Target, the bacterial mRNA interferase toxin YafQ: MLALVWSRRFKKDYARCLSQGKDMRTLDTLLSLLMNAKPLPPQYTDHPLKGEWAHYRDAHIEFDWILIYRIDRESKSLLLAALGSHSEIL

Starting nanobody, numbered sequentially along the chain: EVQLVESGGGLVQPGGSLRLSCVGSGRTSSFNIWGWYRQAPGQEPEFLARIFKTGVIDYADSVKGRFTISRDLAKSTVYLQMDYLKPEDTAVYYCNAGDYLGSEEAWGQGTQVTVSS

Modelled complex:
């Protein structure tokens, strides 16, 4: 099981998504799967990123609502790096 | 300061039931996640169940169908109903809670559950 770690950017992104009326229950469902190190269902289209986001992964909560995250195996932590649309993040 | 206190553990025969309670005090209104864990002697801690403030619930496969997590937000209390208990459920049971947006986390002191004939 992984401990959650939040970036300063993620905290701002979270507040923005909440103010936009996003269903935060769908985010909680994704976080639960990741915290338990369970395989993500195909609907999340989970995949690694390249370039400046190397070592991070992109999981789709909805079509254009994504979570950028990284798992640190040494610290057994789940780092939440960014949350939002592709244009807001990438 | 936040404190969590578990209660409801004890000795029960195989097939029996127990209901654990976890009462929080202090600044508990900001907690986003509540959970139950257990640890048997010589074993790694095991996740059992969690409930988010939004109401999303998750269970470990080992207890799904036998254990039920629930909450009473007005009382700052989370419960674990344990049915069809087996000797392998013997452990110290801990509750945990945190504000995952503010990095605050609390653990209870644990309550012993013993399943033996």
């Amino acid at each position: 099981m992984l401990a959650l770690v939040w970036s300063r950017r993620f905290k701002k992104d979270y507040a923005r998504c909440l103010s936009q009326g996003k269903d935060m229950r769908t985010l909680d469902t994704l976080l639960s799967l990741l915290m338990n190190a369970k395989p993500l269902p195909p609907q999340y289209t989970d995949h690694p990123l390249k370039g400046e986001w190397a070592h991070y992964r992109d999981a789709h909560i909805e079509f254009d609502w994504i979570l950028i995250y990284r798992i640190d195996r040494e610290s057994k932590s789940l780092l939440l790096a960014a949350l939002g649309s592709h244009s807001e993040i990438l | 300061e936040v404190q969590l206190v578990e209660s409801g553990g004890g000795l029960v025969q195989p097939g029996g039931s127990l209901r654990l309670s976890c009462v929080g005090s202090g600044r508990t209104s900001s907690f986003n996640i509540w959970g139950w864990y257990r640890q048997a002697p010589g074993q790694e801690p095991e996740f059992l169940a969690r409930i988010f403030k939004t109401g999303v619930i998750d269970y470990a496969d080992s207890v799904k169908g036998r254990f039920t997590i629930s909450r009473d937000l007005a009382k700052s209390t989370v419960y674990l109903q344990m049915d069809y208990l087996k000797p392998e459920d013997t452990a110290v049971y801990y509750c945990n809670a945190g504000d995952y947006l503010g990095s605050e986390e609390a653990w209870g002191q644990g309550t012993q559950v013993t399943v033996s004939s």

All structures and binding outcomes here are computed predictions, not measurements.

## Round 1: E105N

With E105N in CDR3, predicted affinity increases. Neither residue makes lasting contact with YafQ, so the contacts don't explain the gain. This design becomes the template for further mutations.

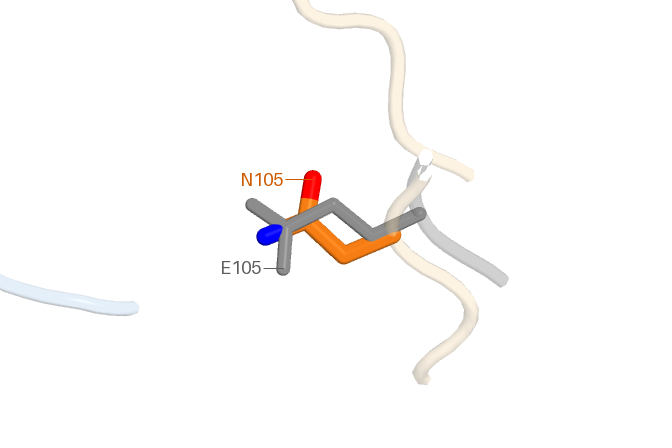
E105N, with the old side chain gray and the new one orange; target residues, blue in these close-ups, are too distant to appear. The close-ups each come from a single predicted structure, whose polar contacts are dashed; the text goes by what most predictions agree on, which may be fewer bonds.

## Round 2: F52A

F52A in CDR2 is predicted to be severely damaging. The template's F52 lies against D28 and S32 on a target helix, and with alanine the nanobody can't be placed reliably. Losing the ring probably leaves that surface uncovered.

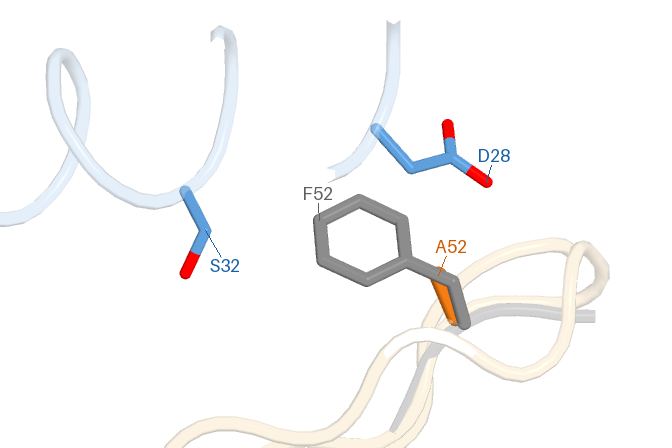
F52A laid onto the template's pose, beside target D28 and S32.

## Round 3: F52V

The F52V variant is predicted to bind far more weakly, again without a dependable binding mode. Valine is hydrophobic, but probably too short to cover target D28 and S32 as the ring does.

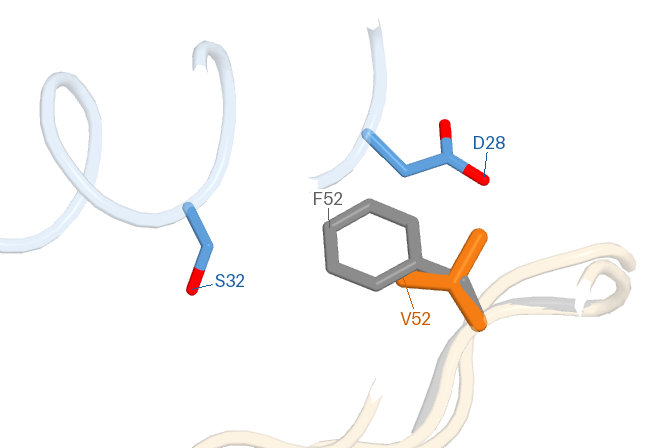
F52V overlaid on the template's pose, with target D28 and S32.

## Round 4: D58H and L101Q

Combining D58H in CDR2 with L101Q in CDR3 sharply decreases predicted affinity. In the template, D58 hydrogen bonds to target S32 and N36, while L101 rests against target Y14. The variant has no reliable placement, and either the lost carboxylate or the lost hydrophobic contact could be responsible.

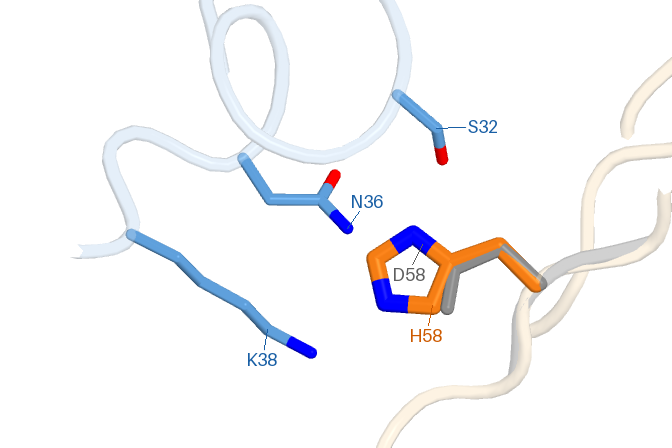
D58H laid onto the template's pose, near target S32, N36 and K38.

## Round 5: F52I and Y100H

F52I with Y100H is predicted to be very harmful, leaving the binding mode uncertain. The template's Y100, in CDR3, sits among target L4, W6 and Y14 and hydrogen bonds to Y14. Histidine is smaller and more polar, but the loss of the F52 ring could be enough by itself.

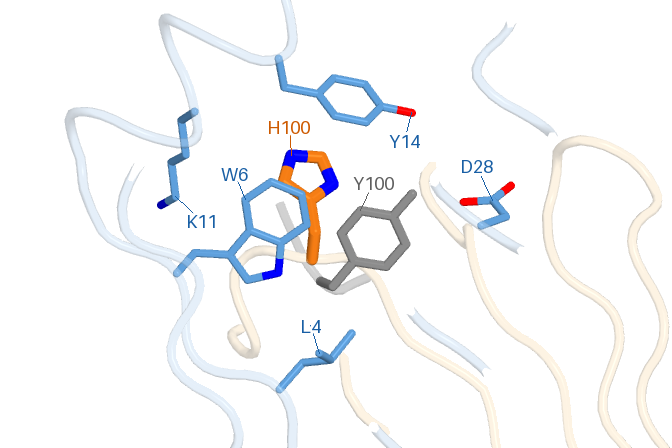
Y100H overlaid on the template's pose, among target L4, W6, K11, Y14 and D28.

## Round 6: R50Y

Predicted affinity decreases steeply with R50Y in CDR2. The arginine lies along target M35 and hydrogen bonds to target S32 and N36. A rigid ring probably can't match that flexible reach and polar tip, and no convincing complex emerges.

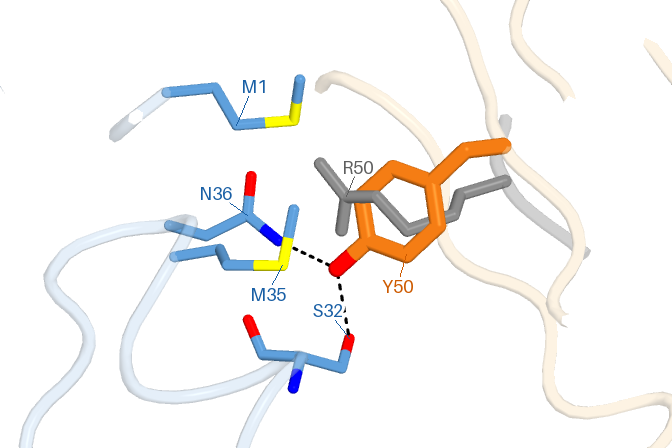
R50Y beside target M1, S32, M35 and N36.

## Round 7: V56T and Y100M

V56T in CDR2 together with Y100M is predicted to be tolerated, with no clear gain, so the template stays. Valine touches target R25 and D28; threonine loses R25 but adds a hydrogen bond to D28. Methionine keeps target L4 and W6 while giving up Y14. An aromatic ring thus seems dispensable at binder position 100, though the two mutations may offset each other.

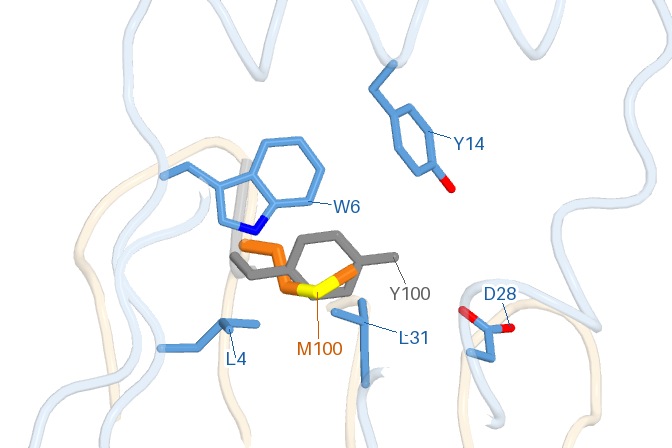
Y100M with target L4, W6, Y14, D28 and L31.

## Round 8: Y100W

With Y100W, the nanobody is predicted to bind more weakly. Tryptophan retains target L4, W6 and Y14, reaches F10 and L31, and gains a backbone hydrogen bond to W6. However, the hydrogen bond to Y14 disappears, and binder K64 comes near the similarly charged target K38. The larger ring may nudge the nanobody into a poorer fit despite touching more of YafQ.

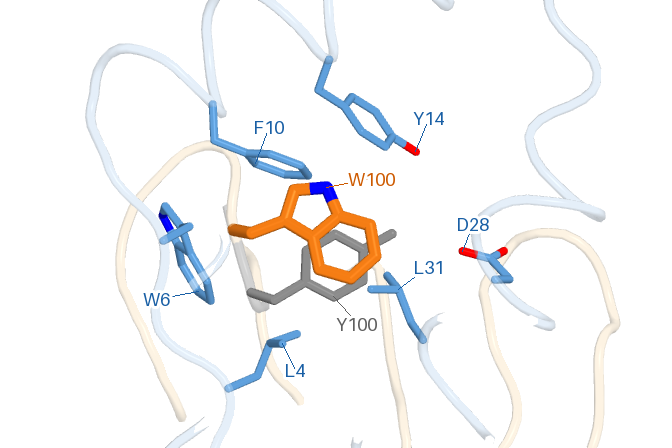
Y100W among target L4, W6, F10, Y14, D28 and L31.

## Round 9: T54V

T54V in CDR2 is predicted to be highly damaging, and the variant can't be positioned with confidence. The threonine contacts target M24 and R25 and hydrogen bonds to target D28. Valine has nearly the same shape but no hydroxyl, which suggests that this hydrogen bond matters a great deal.

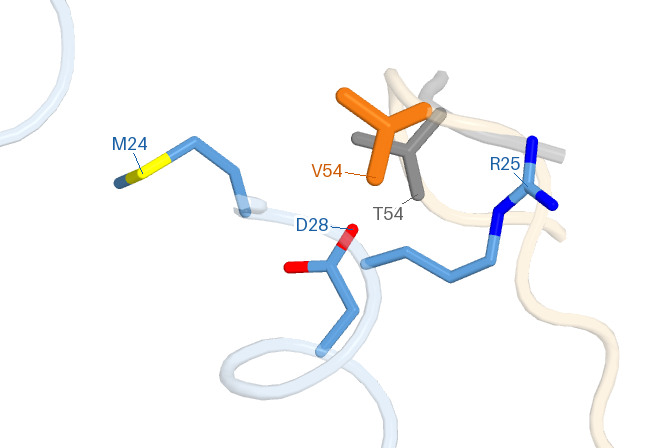
T54V next to target M24, R25 and D28.

## Round 10: R50H

The R50H variant is predicted to bind much more weakly and has no trustworthy placement. Histidine can form hydrogen bonds, but it is short and mostly uncharged, so it probably can't replace arginine across target S32, M35 and N36.

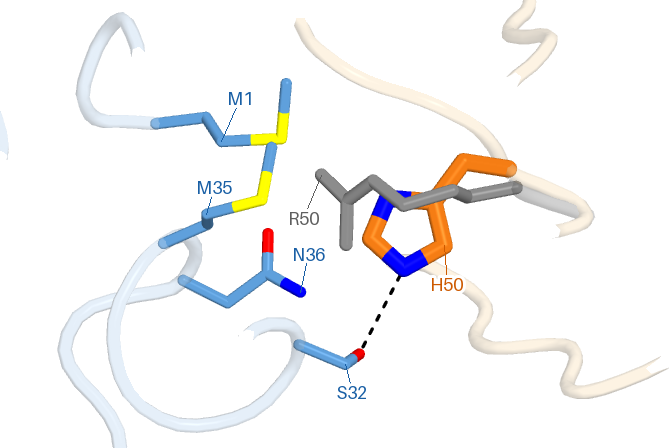
R50H beside target M1, S32, M35 and N36.

## Round 11: V56L

Predicted affinity decreases with V56L. Leucine still touches target D28 but loses target R25. Threonine also lost R25 in the tolerated pair of round 7, but it kept valine's compact, beta-branched shape and added a hydrogen bond. Leucine does neither, which may explain the difference.

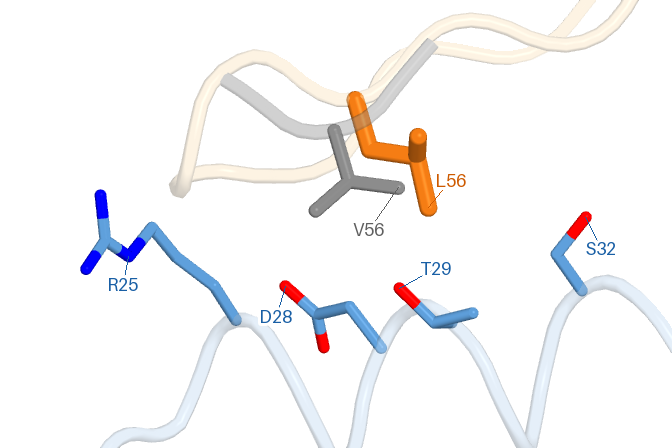
V56L with target R25, D28, T29 and S32.

## Round 12: R50F

R50F is predicted to be very harmful, with no credible complex. Phenylalanine could in principle suit target M35, but it offers no hydrogen bonds to target S32 or N36. Like tyrosine and histidine, it also lacks arginine's flexibility and firm positive charge.

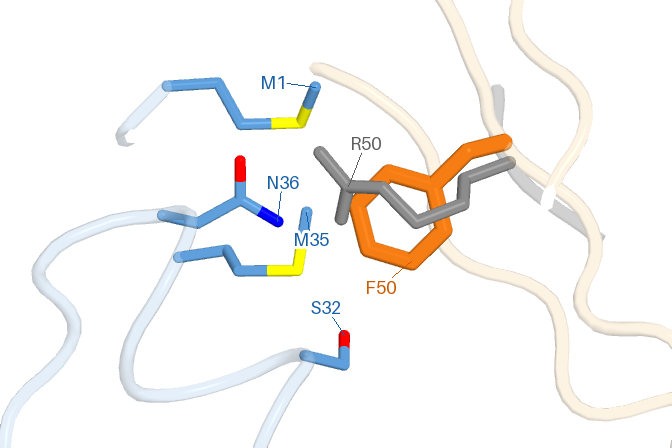
R50F beside target M1, S32, M35 and N36.

## Round 13: F52E

F52E brings a large decrease in predicted affinity, and the binding mode is unresolved. It removes the ring covering target D28 and S32 and would put a negative charge beside D28. Repulsion may contribute, although neutral replacements fare very badly too.

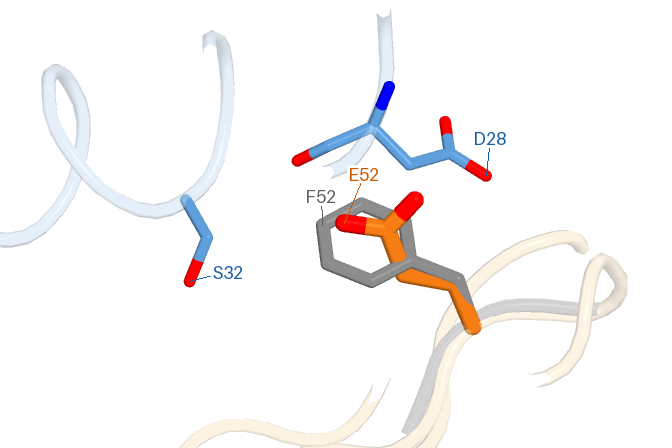
F52E laid onto the template's pose, near target D28 and S32.

## Round 14: D58Y and L101R

D58Y plus L101R is predicted to be severely damaging and yields no reliable placement. Tyrosine replaces the small acid bonded to target S32 and N36, while arginine replaces the leucine against target Y14. As in round 4, both positions change together, so neither can take the blame alone.

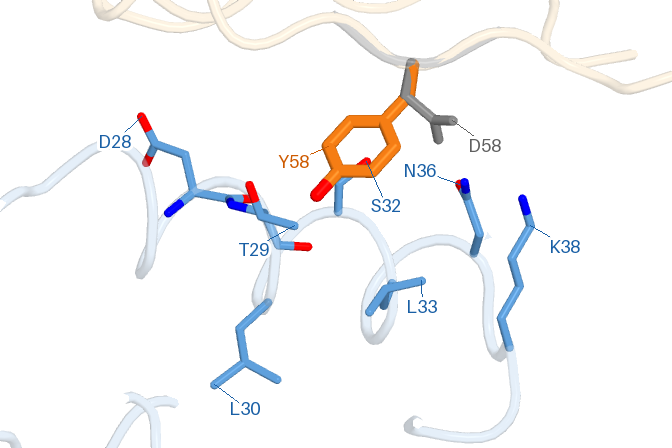
D58Y overlaid on the template's pose, with target residues including S32, N36 and K38.

## Round 15: G98L and S103G

With G98L and S103G in CDR3, the nanobody is predicted to bind far more tightly. Neither original residue has a persistent contact with YafQ. Now L98 nestles against L4 and W6 on a target strand, and G103 grazes W6. Elsewhere, binder N32 gains a hydrogen bond to target Y14, binder F52 reaches target L31, and binder Y100 reaches target F10.

Leucine plausibly fills unused hydrophobic space while glycine lets the loop adjust, but their contributions can't be separated. Both carry forward in the new template.

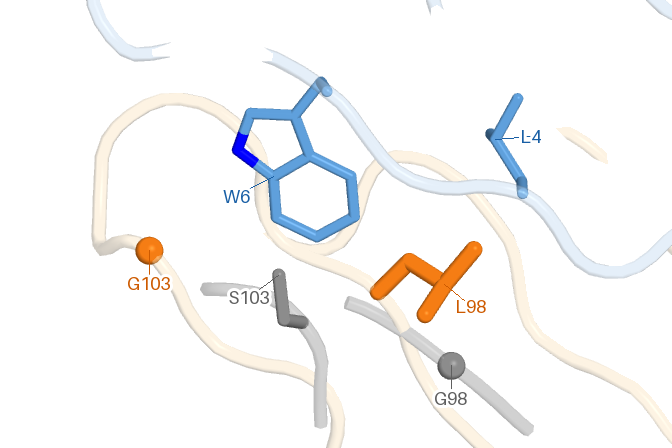
G98L and S103G with target L4 and W6.

## Round 16: G55L and Y100E

Predicted affinity decreases greatly with G55L in CDR2 and Y100E. G55 only brushes target R25, and leucine finds no lasting partner. Glutamate gives up tyrosine's contacts with target L4, W6, F10 and Y14 and its backbone hydrogen bond to W6, landing near the negative target D28.

The nanobody shifts, and its N32, F47 and T54 lose target Y14, M1 and M24, respectively. An acid in this hydrophobic patch is a likely cause, though replacing the glycine could also strain CDR2.

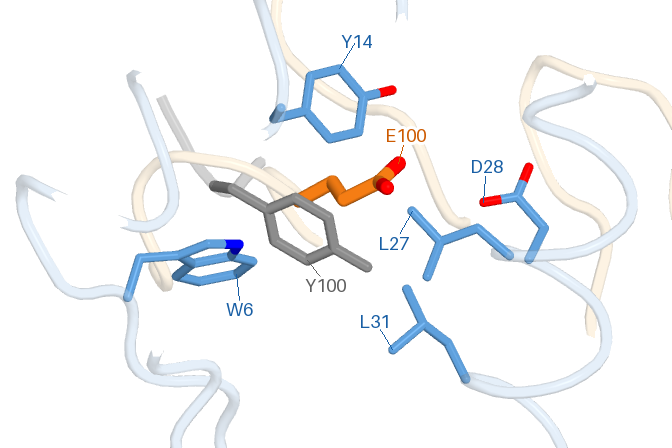
Y100E with the previous binder laid onto the new pose, near target W6, Y14, L27, D28 and L31.

## Round 17: F31I

F31I in CDR1 is predicted to be advantageous and joins the template. Neither side chain consistently touches YafQ, so any effect is presumably indirect, perhaps through the shape of the loop.

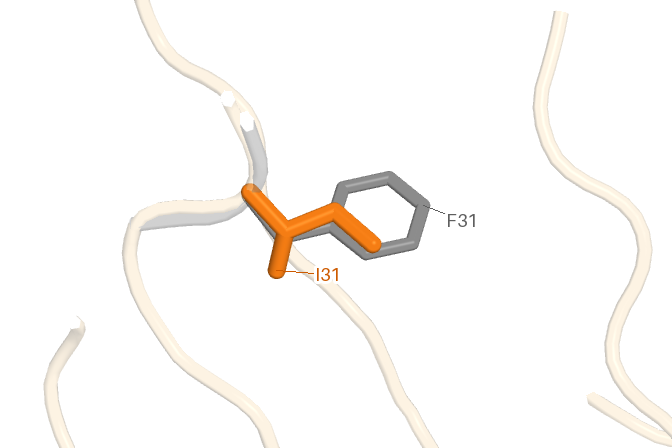
F31I, with no target residue close enough to be drawn.

## Round 18: Y100F

Y100F is predicted to be harmless but no clear improvement, so the template keeps tyrosine. Phenylalanine preserves the contacts with target L4, W6, F10 and Y14 and the backbone hydrogen bond to W6, and also reaches target L31 and L80. The hydroxyl appears unnecessary in this template.

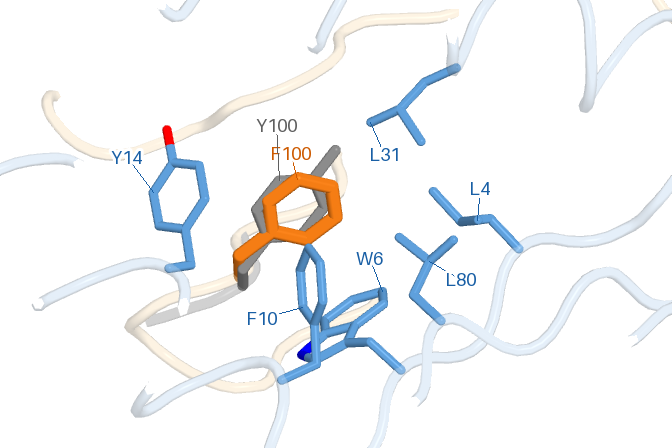
Y100F among target L4, W6, F10, Y14, L31 and L80.

## Round 19: L101Y

The L101Y variant is predicted to bind more weakly. Both residues make a backbone hydrogen bond to target K11, but leucine sits against target Y14 and A15, whereas tyrosine leans on K11 instead. Binder I33 also loses target M35. The larger ring seems a poor fit for leucine's niche.

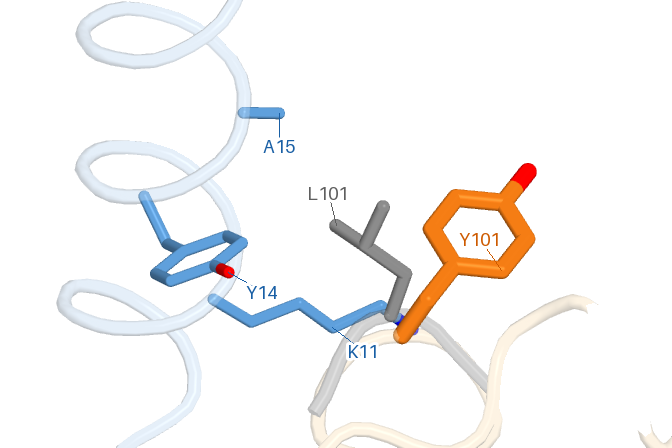
L101Y beside target K11, Y14 and A15.

## What YafQ wants from a binder

The best design overall is the round 17 template, carrying F31I, G98L, S103G and E105N. It has a confidently modelled interface and is predicted to bind far more tightly than the starting nanobody.

Final sequence: EVQLVESGGGLVQPGGSLRLSCVGSGRTSSINIWGWYRQAPGQEPEFLARIFKTGVIDYADSVKGRFTISRDLAKSTVYLQMDYLKPEDTAVYYCNALDYLGGENAWGQGTQVTVSS

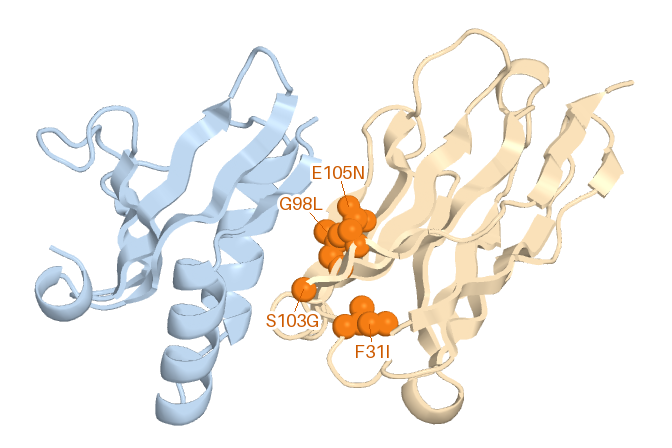
The final complex, with YafQ pale blue, the nanobody pale orange and the mutated side chains as orange spheres.

Along the target helix from M24 to N36, the predictions favor keeping CDR2 as it is. That means the F52 ring over target D28, L31 and S32, the T54 hydroxyl at target D28, and a compact residue at binder position 56. Binder R50 outperforms every replacement tried, although in the final model it retains only its contact with target M35. Binder D58 hydrogen bonds to target S32 and N36 and looks worth keeping, but is never changed alone.

At the target patch formed by L4, W6, F10 and Y14, the predictions favor well-fitted hydrophobic side chains in CDR3: leucine at 98 together with glycine at 103, tyrosine or phenylalanine at 100, and leucine at 101 against target Y14 and A15. Binder I31 and N105 are also favored, despite lying outside the contacts.

The predictions argue against giving up the ring at binder position 52, the hydroxyl at 54 or the arginine at 50. They also disfavor extra bulk at 56, 100 and 101 and, less certainly, acidic side chains facing target D28.